# Minibinder design against a pyridoxamine 5'-phosphate oxidase family protein

The target is a pyridoxamine 5'-phosphate oxidase family protein from the Patescibacteria group.

Target sequence: MAEDIKNLVVSILEKGYLMTLATSDENGVWASDVIFVHDGALGIYWLSETDTRHSKAIARNPRVAGTITTSNNKDEKNVGIQFEGNAEKIEGDILEIAVKHRAKRGKQAPSRIGEILDEGESWYRITPAKIELIYESLFGFDKRVLEVGN

Starting minibinder: SDPSQDLVQQYLAARAVFRVYKEEYERKGKNDPEVAALVREQLNHALSVIDSALADKAELEEAGELRLSEEEAEELEAGLIELRASIREFLAQ

Predicted starting complex, target first:
Amino acid sequence: MAEDIKNLVVSILEKGYLMTLATSDENGVWASDVIFVHDGALGIYWLSETDTRHSKAIARNPRVAGTITTSNNKDEKNVGIQFEGNAEKIEGDILEIAVKHRAKRGKQAPSRIGEILDEGESWYRITPAKIELIYESLFGFDKRVLEVGN
Amino acid sequence: SDPSQDLVQQYLAARAVFRVYKEEYERKGKNDPEVAALVREQLNHALSVIDSALADKAELEEAGELRLSEEEAEELEAGLIELRASIREFLAQ
């Protein structure tokens, strides 16, 4: 049962392209779309310029929420996840994540580590604490919850 | 920029590319010819990076400009050759 829910969450992470990220700053709540990739521990990663509103918000307050939806047409049953966690800027080597991120975007793979990060950009990660699954065809309107212990 | 460290960076990038695209092939490419073609394209790119790194290393050595210890230089070259062989073997199947 819990393993089945995790497998469905992983399938959504595999199929999804954009994450809607919710951040909070002194001017209120902000939502932004970022292209993401995931790892085997359900970490969710993206690349952003550090001077964007959502990046600045994270620097002051790491608490965030996000959604990833794979059902985008009027005839599709709802499929997606909602989650909360802490976002952090990543320092150091995330080379395989960067390669995956380029692959998802259809970009040529990097030839060297220095190509994974342009000036003014940083890599970020959400470490989800709780993930709520929406899978209408399997569970109707009942959400399923995955607690993440990472 | 340090040309000797650039060689190490190229090796590490090619190794990461192989790991990621090998998994992409196993996950999708076995059943999707377009994905398999993209995997092959990116692994051929990694092979070109490896060949360039080996050539650049030889040039730096000949010029007396390689800033790696003898042990480091040997390990880098062995790693590049082994990675190239692994990618070629994967592509041949």

All structures and outcomes here are computed predictions, and none has been confirmed by experiment.

## Helix 1 along the target's Glu96 and Ser111–Ile113

The first candidate is Q10Y, in the binder's first helix, where Gln10 only grazes the target's Ser111 and Arg112. The Q10Y variant is predicted to bind less strongly than the starting design. Tyrosine lies against Arg112, and the binder's Tyr21 reaches the target's Val99. However, the binder's Gln9 loses its hydrogen bond to the target's Gly114 backbone, and its Leu12 leaves the target's Ile113. The ring may be too bulky to sit here without disturbing its neighbours.

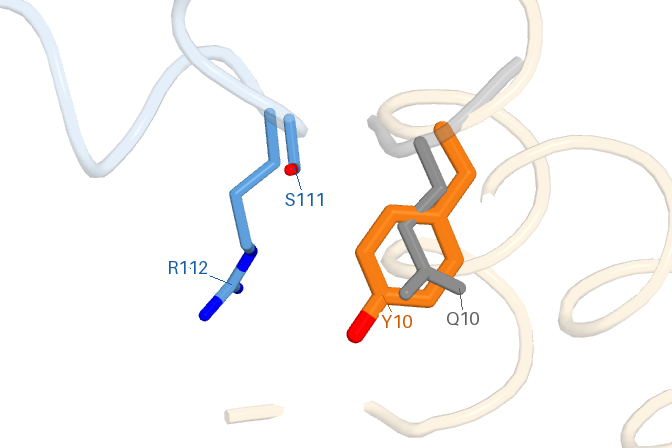
Q10Y beside the target's Ser111 and Arg112, with the old side chain in gray, the new one in orange and target residues in blue. Only one of the repeated predictions is pictured each time, with dashes for its possible hydrogen bonds; a bond that most other predictions lack is treated as absent in the text.

R19A shortens a binder arginine that rests against the target's Glu96 and forms a salt bridge with it. The predicted consequence for complex formation is negligible, and the starting design stays. Alanine hardly reaches Glu96, so the bridge appears dispensable, perhaps because water competes well for both charges.

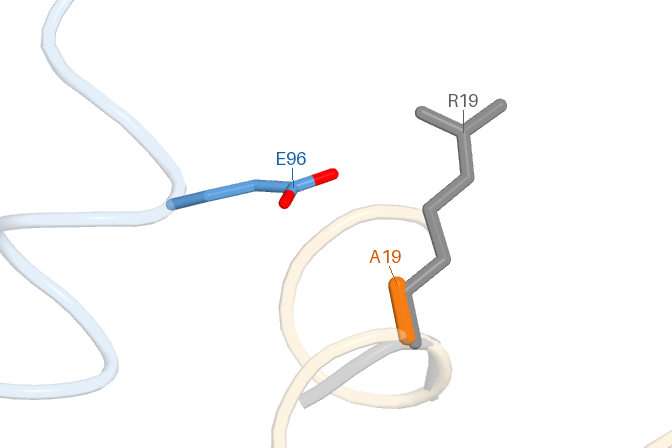
R19A and the target's Glu96.

Q9Y replaces the binder glutamine that contacts the target's Arg112 and Ile113 and hydrogen-bonds to the Gly114 backbone. This candidate is predicted to be a far worse binder. Tyrosine spreads over the target's Ser111, Arg112, Ile113 and Ile116, but the hydrogen bond is gone. The binder also loses the Asp6 salt bridge and Ala13 contact with the target's Arg112, along with the Leu12 contact with Ile113. The ring seems to make its own contacts at the expense of the surrounding helix.

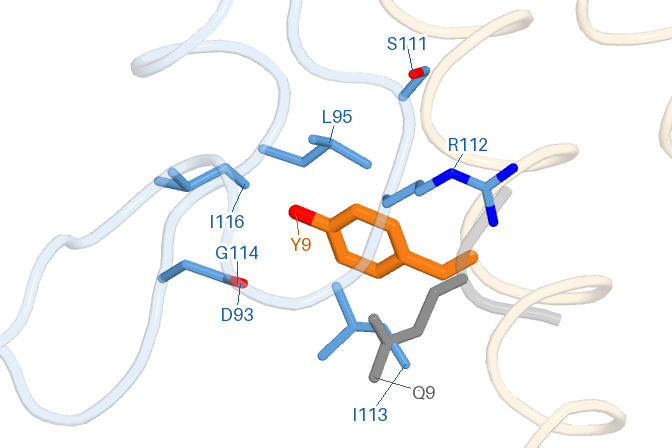
Q9Y among target residues including Ser111, Arg112, Ile113, Gly114 and Ile116.

A13L enlarges a binder alanine that sits against the target's Ser111 and Arg112. With A13L adopted, the target is expected to be held more tightly, and this becomes the best design so far. Leucine keeps both contacts and adds the target's Pro110, probably filling space that a methyl group leaves empty. The binder's Gln10 now engages the target's Ser111 backbone and Arg112, and its Ala16 meets the target's Glu96. The Gln9 hydrogen bond and Leu12 contact disappear here too, so losing them cannot by itself explain the tyrosine results.

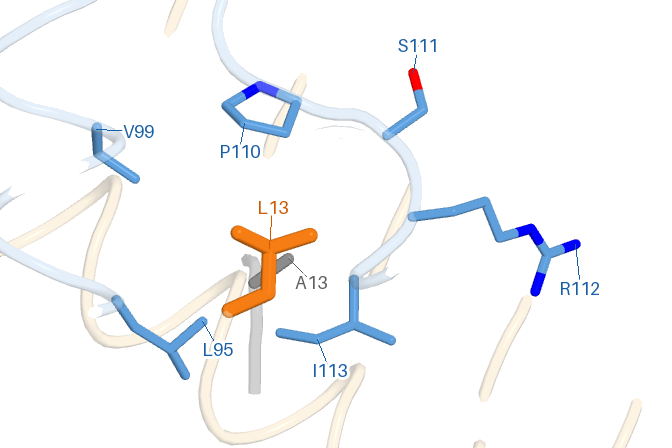
A13L with nearby target residues, including Pro110, Ser111 and Arg112.

Q10W is made on this new background, where the binder's Gln10 touches the target's Arg112 and hydrogen-bonds to the backbone of Ser111 and Ile113. In terms of predicted binding, it is a step backward from the best design so far. Tryptophan makes neither bond and merely brushes Ser111 and Arg112. Together with Q10Y, this suggests that the spot accommodates a flexible polar chain better than a rigid ring.

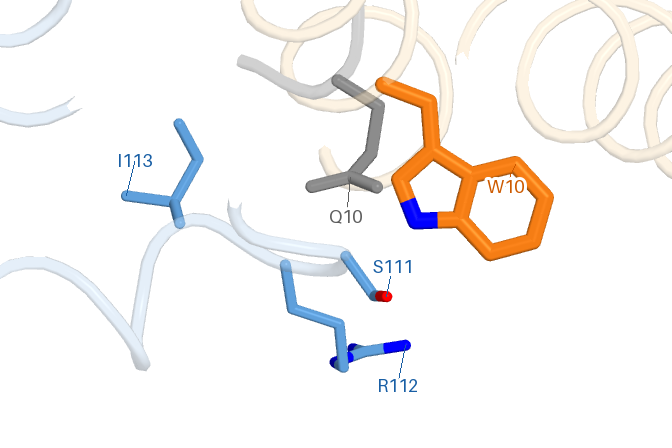
Q10W near the target's Ser111, Arg112 and Ile113.

## Both helices and the target's loop at Lys107–Arg112

Q10R+L38K+Q42D changes the same glutamine and two residues in the binder's second helix. Leu38 has no lasting target contact, while Gln42 touches the target's Gln108 and hydrogen-bonds to the Ala109 backbone. The variant is predicted to bind more strongly, and all three mutations are carried forward.

Lys38 donates a hydrogen bond to the target's Lys107 backbone, Asp42 nestles against Ala109 and keeps the backbone bond, and Arg10 lies along the target's Arg112 despite their like charges. The binder's Val17 and Tyr21 pick up the target's Pro110 and Val99 respectively, while its His45 lets go of Ala109 and Pro110. A better fit along the loop is a plausible reason, but no single mutation can be credited.

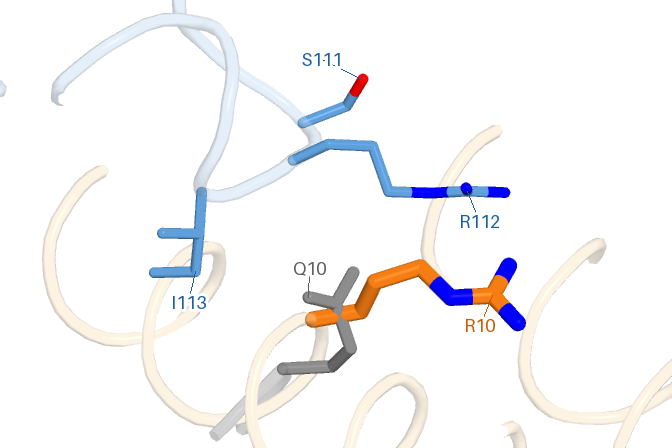
Q10R, one of this candidate's three mutations, with the target's Ser111, Arg112 and Ile113.

## Val20 and its neighbours against the target's Glu96–Lys100 helix

V20T puts a hydroxyl in place of one methyl of the binder's Val20, which sits against the target's Glu96, Val99 and Lys100. The computed effect on complex formation is a loss. Threonine keeps Val99 and Lys100 but no longer touches Glu96. Since its shape is nearly that of valine, the site probably prefers a nonpolar group: even charged residues such as glutamate and lysine offer hydrocarbon stems to pack against.

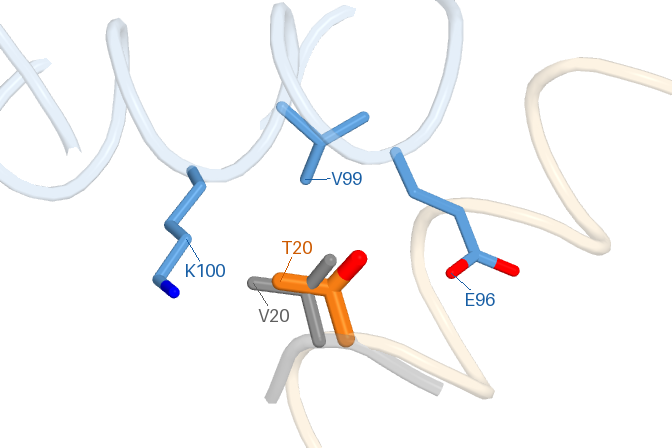
V20T facing the target's Glu96, Val99 and Lys100.

V17L+V20E+V49S changes that valine and two others in the binder. Val17 contacts the target's Val99, Ala109 and Pro110, and Val49 contacts its Ser111. The result is expected to be a much poorer binder. The prediction does not settle on a reliable bound arrangement, so no new contacts can be described. Glutamate would bring a negative charge near the target's Glu96, leucine might crowd its site, and serine offers less nonpolar surface, but their shares of the loss are unknown.

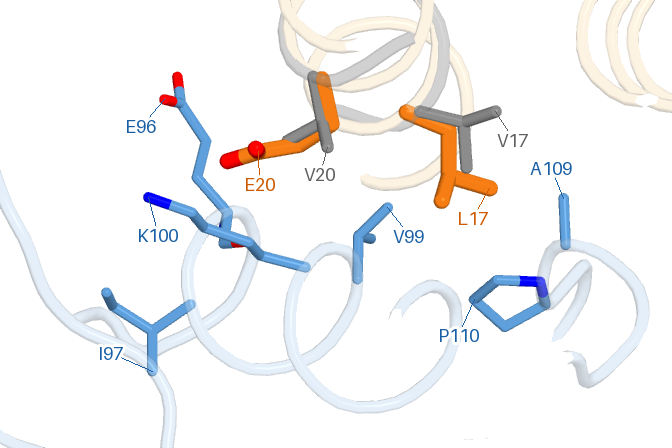
V20E and V17L, laid onto the earlier design's pose, with target residues including Glu96, Val99, Lys100, Ala109 and Pro110.

## Contacts with the target's loop and adjoining helix

R10K+K38R+D42M revisits the binder positions that touch the target's Arg112, the Lys107 backbone and Ala109, respectively. Were it adopted, the target would be expected to be held more weakly. Lys10 finds no stable partner, Arg38 only skims the target's Gly106, and Met42 covers Gln108 and Ala109 without a hydrogen bond.

The binder's His45 regains its hold on the target's Ala109 and Pro110, but Val17 loses Pro110, and Arg19 and Val20 lose their respective salt bridge and packing with the target's Glu96. The lost backbone bonds and loosened first helix may both matter. Keeping the positive charges at 10 and 38 does not preserve their contacts in this combination.

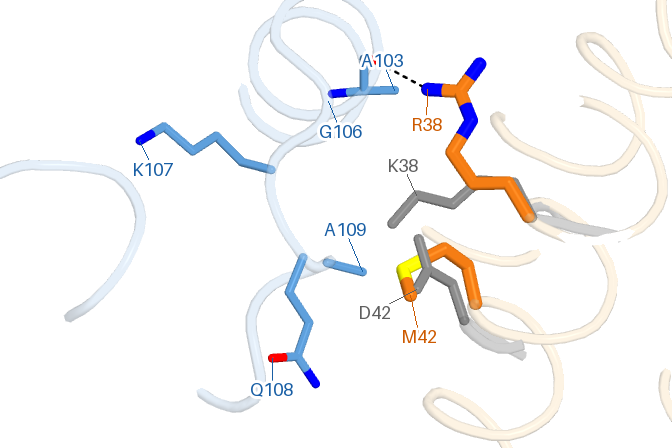
D42M and K38R along the target's Gly106, Lys107, Gln108 and Ala109.

V20Q places a longer, polar side chain where the binder's valine meets the target's Glu96, Val99 and Lys100. For predicted binding, this is a large step down from the best design so far. Glutamine retains only Val99 and Lys100, and the binder's Val17 slips off the target's Pro110. An amide with no hydrogen-bond partner is probably costly here, and its extra length may unsettle the neighbouring packing.

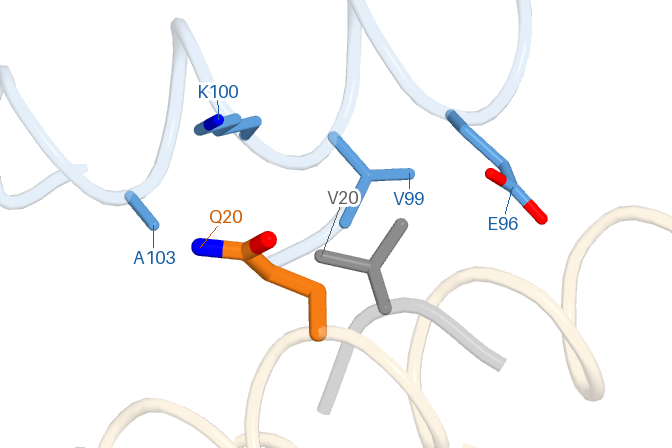
V20Q beside the target's Glu96, Val99, Lys100 and Ala103.

H45F swaps rings in the binder's second helix, where His45 now touches only the target's Gln108. The H45F variant is predicted to bind about as strongly, and histidine is retained. Phenylalanine contacts both Gln108 and Ser111. The position apparently tolerates either ring, with little to gain from the extra nonpolar surface.

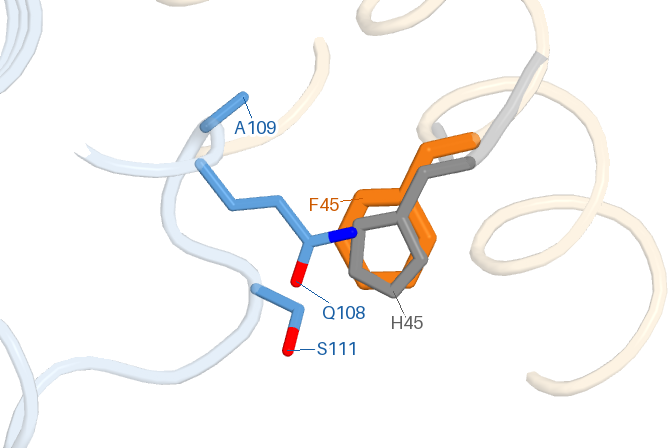
H45F with the target's Gln108, Ala109 and Ser111.

Q9D+R27E+D42Q alters three binder residues: Gln9 touches the target's Ile113, Arg27 forms a salt bridge with its Glu14, and Asp42 packs and hydrogen-bonds at its Ala109. The modelled effect on complex formation is essentially nil, and the mutations are not kept. Asp9 still touches Ile113, Glu27 faces the like charge of Glu14, and Gln42 keeps the Ala109 bond while contacting Gln108.

The binder's His45 gains hydrogen bonds to the target's Ala109 and Ser111, whereas Lys38 loses its backbone bond, and Val17 and Tyr21 lose the target's Pro110 and Val99. Gains and losses may cancel, but the tolerated charge reversal suggests that the Arg27 bridge is not essential.

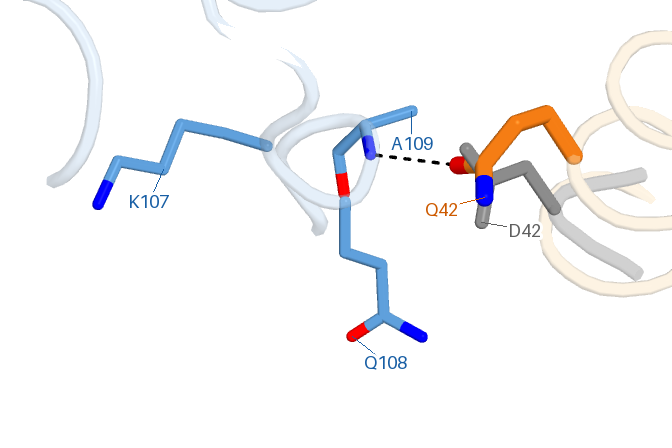
D42Q, one of this candidate's three mutations, next to the target's Lys107, Gln108 and Ala109.

V20A trims the binder valine lying on the target's Glu96, Val99 and Lys100. It is predicted to make a worse binder. Alanine loses Glu96, as threonine and glutamine do. The binder's Ala16 gains the target's Val99 and its Tyr21 bonds to the Lys107 and Ala109 backbone, while its Asp6 and Arg10 disengage from the target's Arg112. Nonpolar character alone seems insufficient at position 20, which probably needs valine's bulk as well.

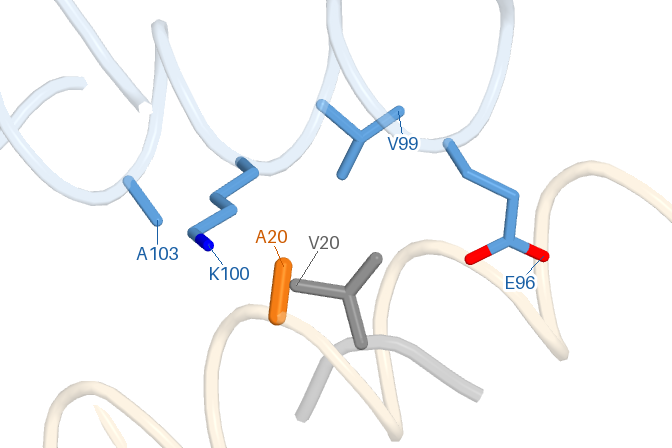
V20A opposite the target's Glu96, Val99, Lys100 and Ala103.

## The binder's N-terminus and the rim of the interface

D2G changes a residue in the binder's N-terminal loop that makes no persistent contact with the target. With this mutation, the target is expected to be held about equally tightly, so Asp2 remains. Glycine makes no contact either, consistent with a position outside the interface.

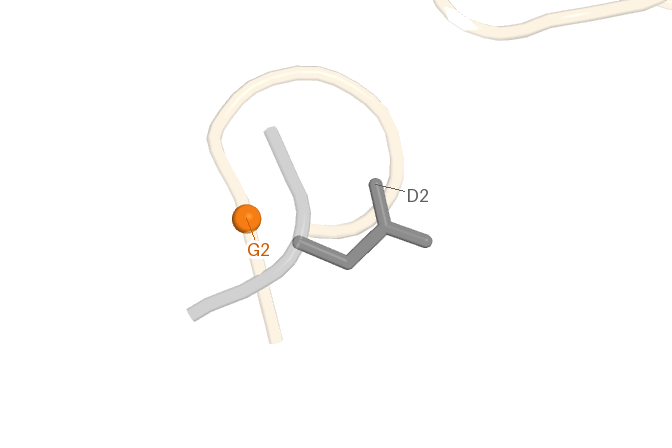
D2G, with no target residue close enough to be drawn.

H45R replaces the binder histidine resting on the target's Gln108. In terms of computed binding, it falls behind the best design so far. Arginine keeps that contact and adds hydrogen bonds to Gln108 and the Ala109 backbone, so the contacts do not explain the loss. Restraining a long, charged chain may cost more than those bonds return.

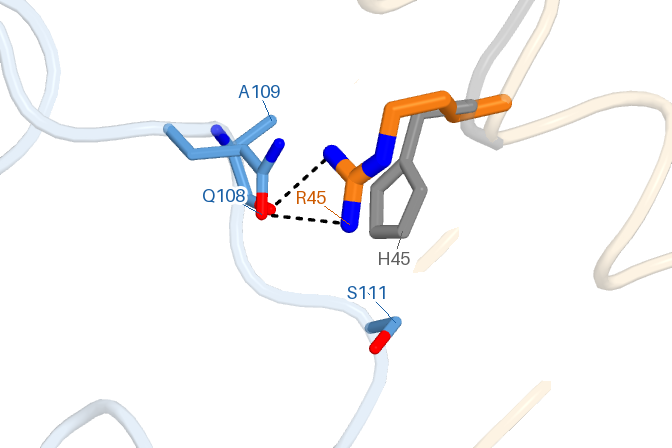
H45R by the target's Gln108, Ala109 and Ser111.

E24W introduces a large ring in the binder's first helix, where Glu24 has no regular target partner. The E24W variant is predicted to bind more strongly and becomes the best design so far. Tryptophan lies on the target's Ala103, and the binder's Lys28 forms a salt bridge with the target's Glu14. Alanine's small side chain likely leaves room for the ring to extend the nonpolar interface. Removing a negative charge may also help.

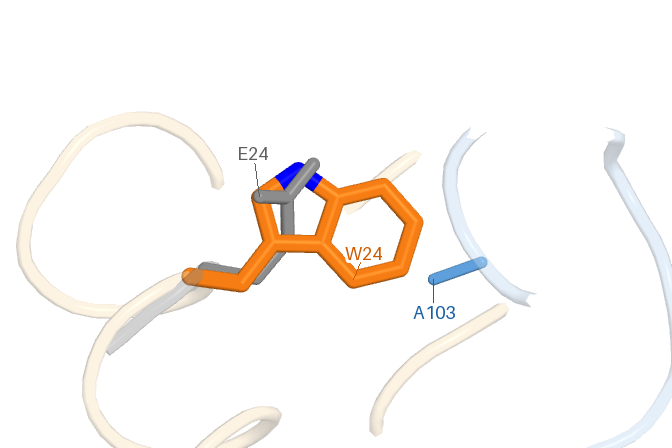
E24W and the target's Ala103.

D6R reverses the charge of the binder's Asp6, which forms a salt bridge with the target's Arg112. It is a neutral change for predicted binding and is not kept. Arg6 finds no consistent partner, and the binder's Arg10 also leaves Arg112. Losing the bridge may be offset by relieving that like-charge pairing, or both contacts may simply matter little.

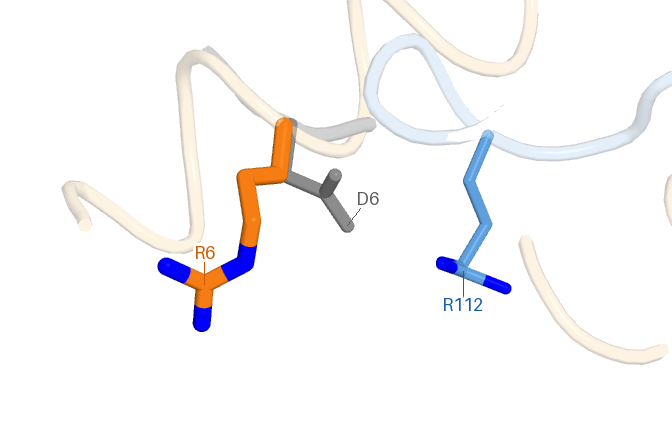
D6R and the target's Arg112.

## The assembled interface

The best design overall carries Q10R+A13L+E24W+L38K+Q42D. It is predicted to bind far better than the starting design, with a confidently modelled interface.

Final sequence: SDPSQDLVQRYLLARAVFRVYKEWYERKGKNDPEVAAKVREDLNHALSVIDSALADKAELEEAGELRLSEEEAEELEAGLIELRASIREFLAQ

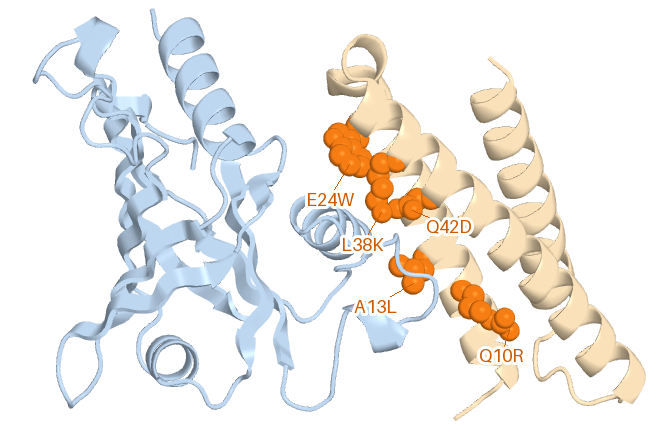
The whole final complex, with the target in pale blue, the binder in pale orange and the side chains that differ from the start as orange spheres.

## What this target wants from a binder

The predictions favor a nonpolar face on the binder's first helix. Leu13 meets the target's Pro110–Arg112, Val17 spans its Val99, Ala109 and Pro110, Val20 sits on its Glu96, Val99 and Lys100, and Tyr21 and Trp24 cover its Ala103. Leucine at 13 and tryptophan at 24 each improve predicted binding as single mutations. Position 20 favors a compact, branched hydrocarbon, with smaller and polar replacements all faring worse.

On the second helix, the predictions favor polar side chains that reach the target's loop backbone: lysine at 38 for Lys107, and aspartate or possibly glutamine at 42 for Ala109. The support for these, and for Arg10, comes only from combined mutations. Position 45 accepts histidine or phenylalanine.

The predictions argue against tyrosine at 9, large aromatic rings at 10 and arginine at 45, even where these add contacts. The salt bridges from binder positions 6, 19 and 27 appear dispensable, so close nonpolar packing deserves priority over further charge pairing.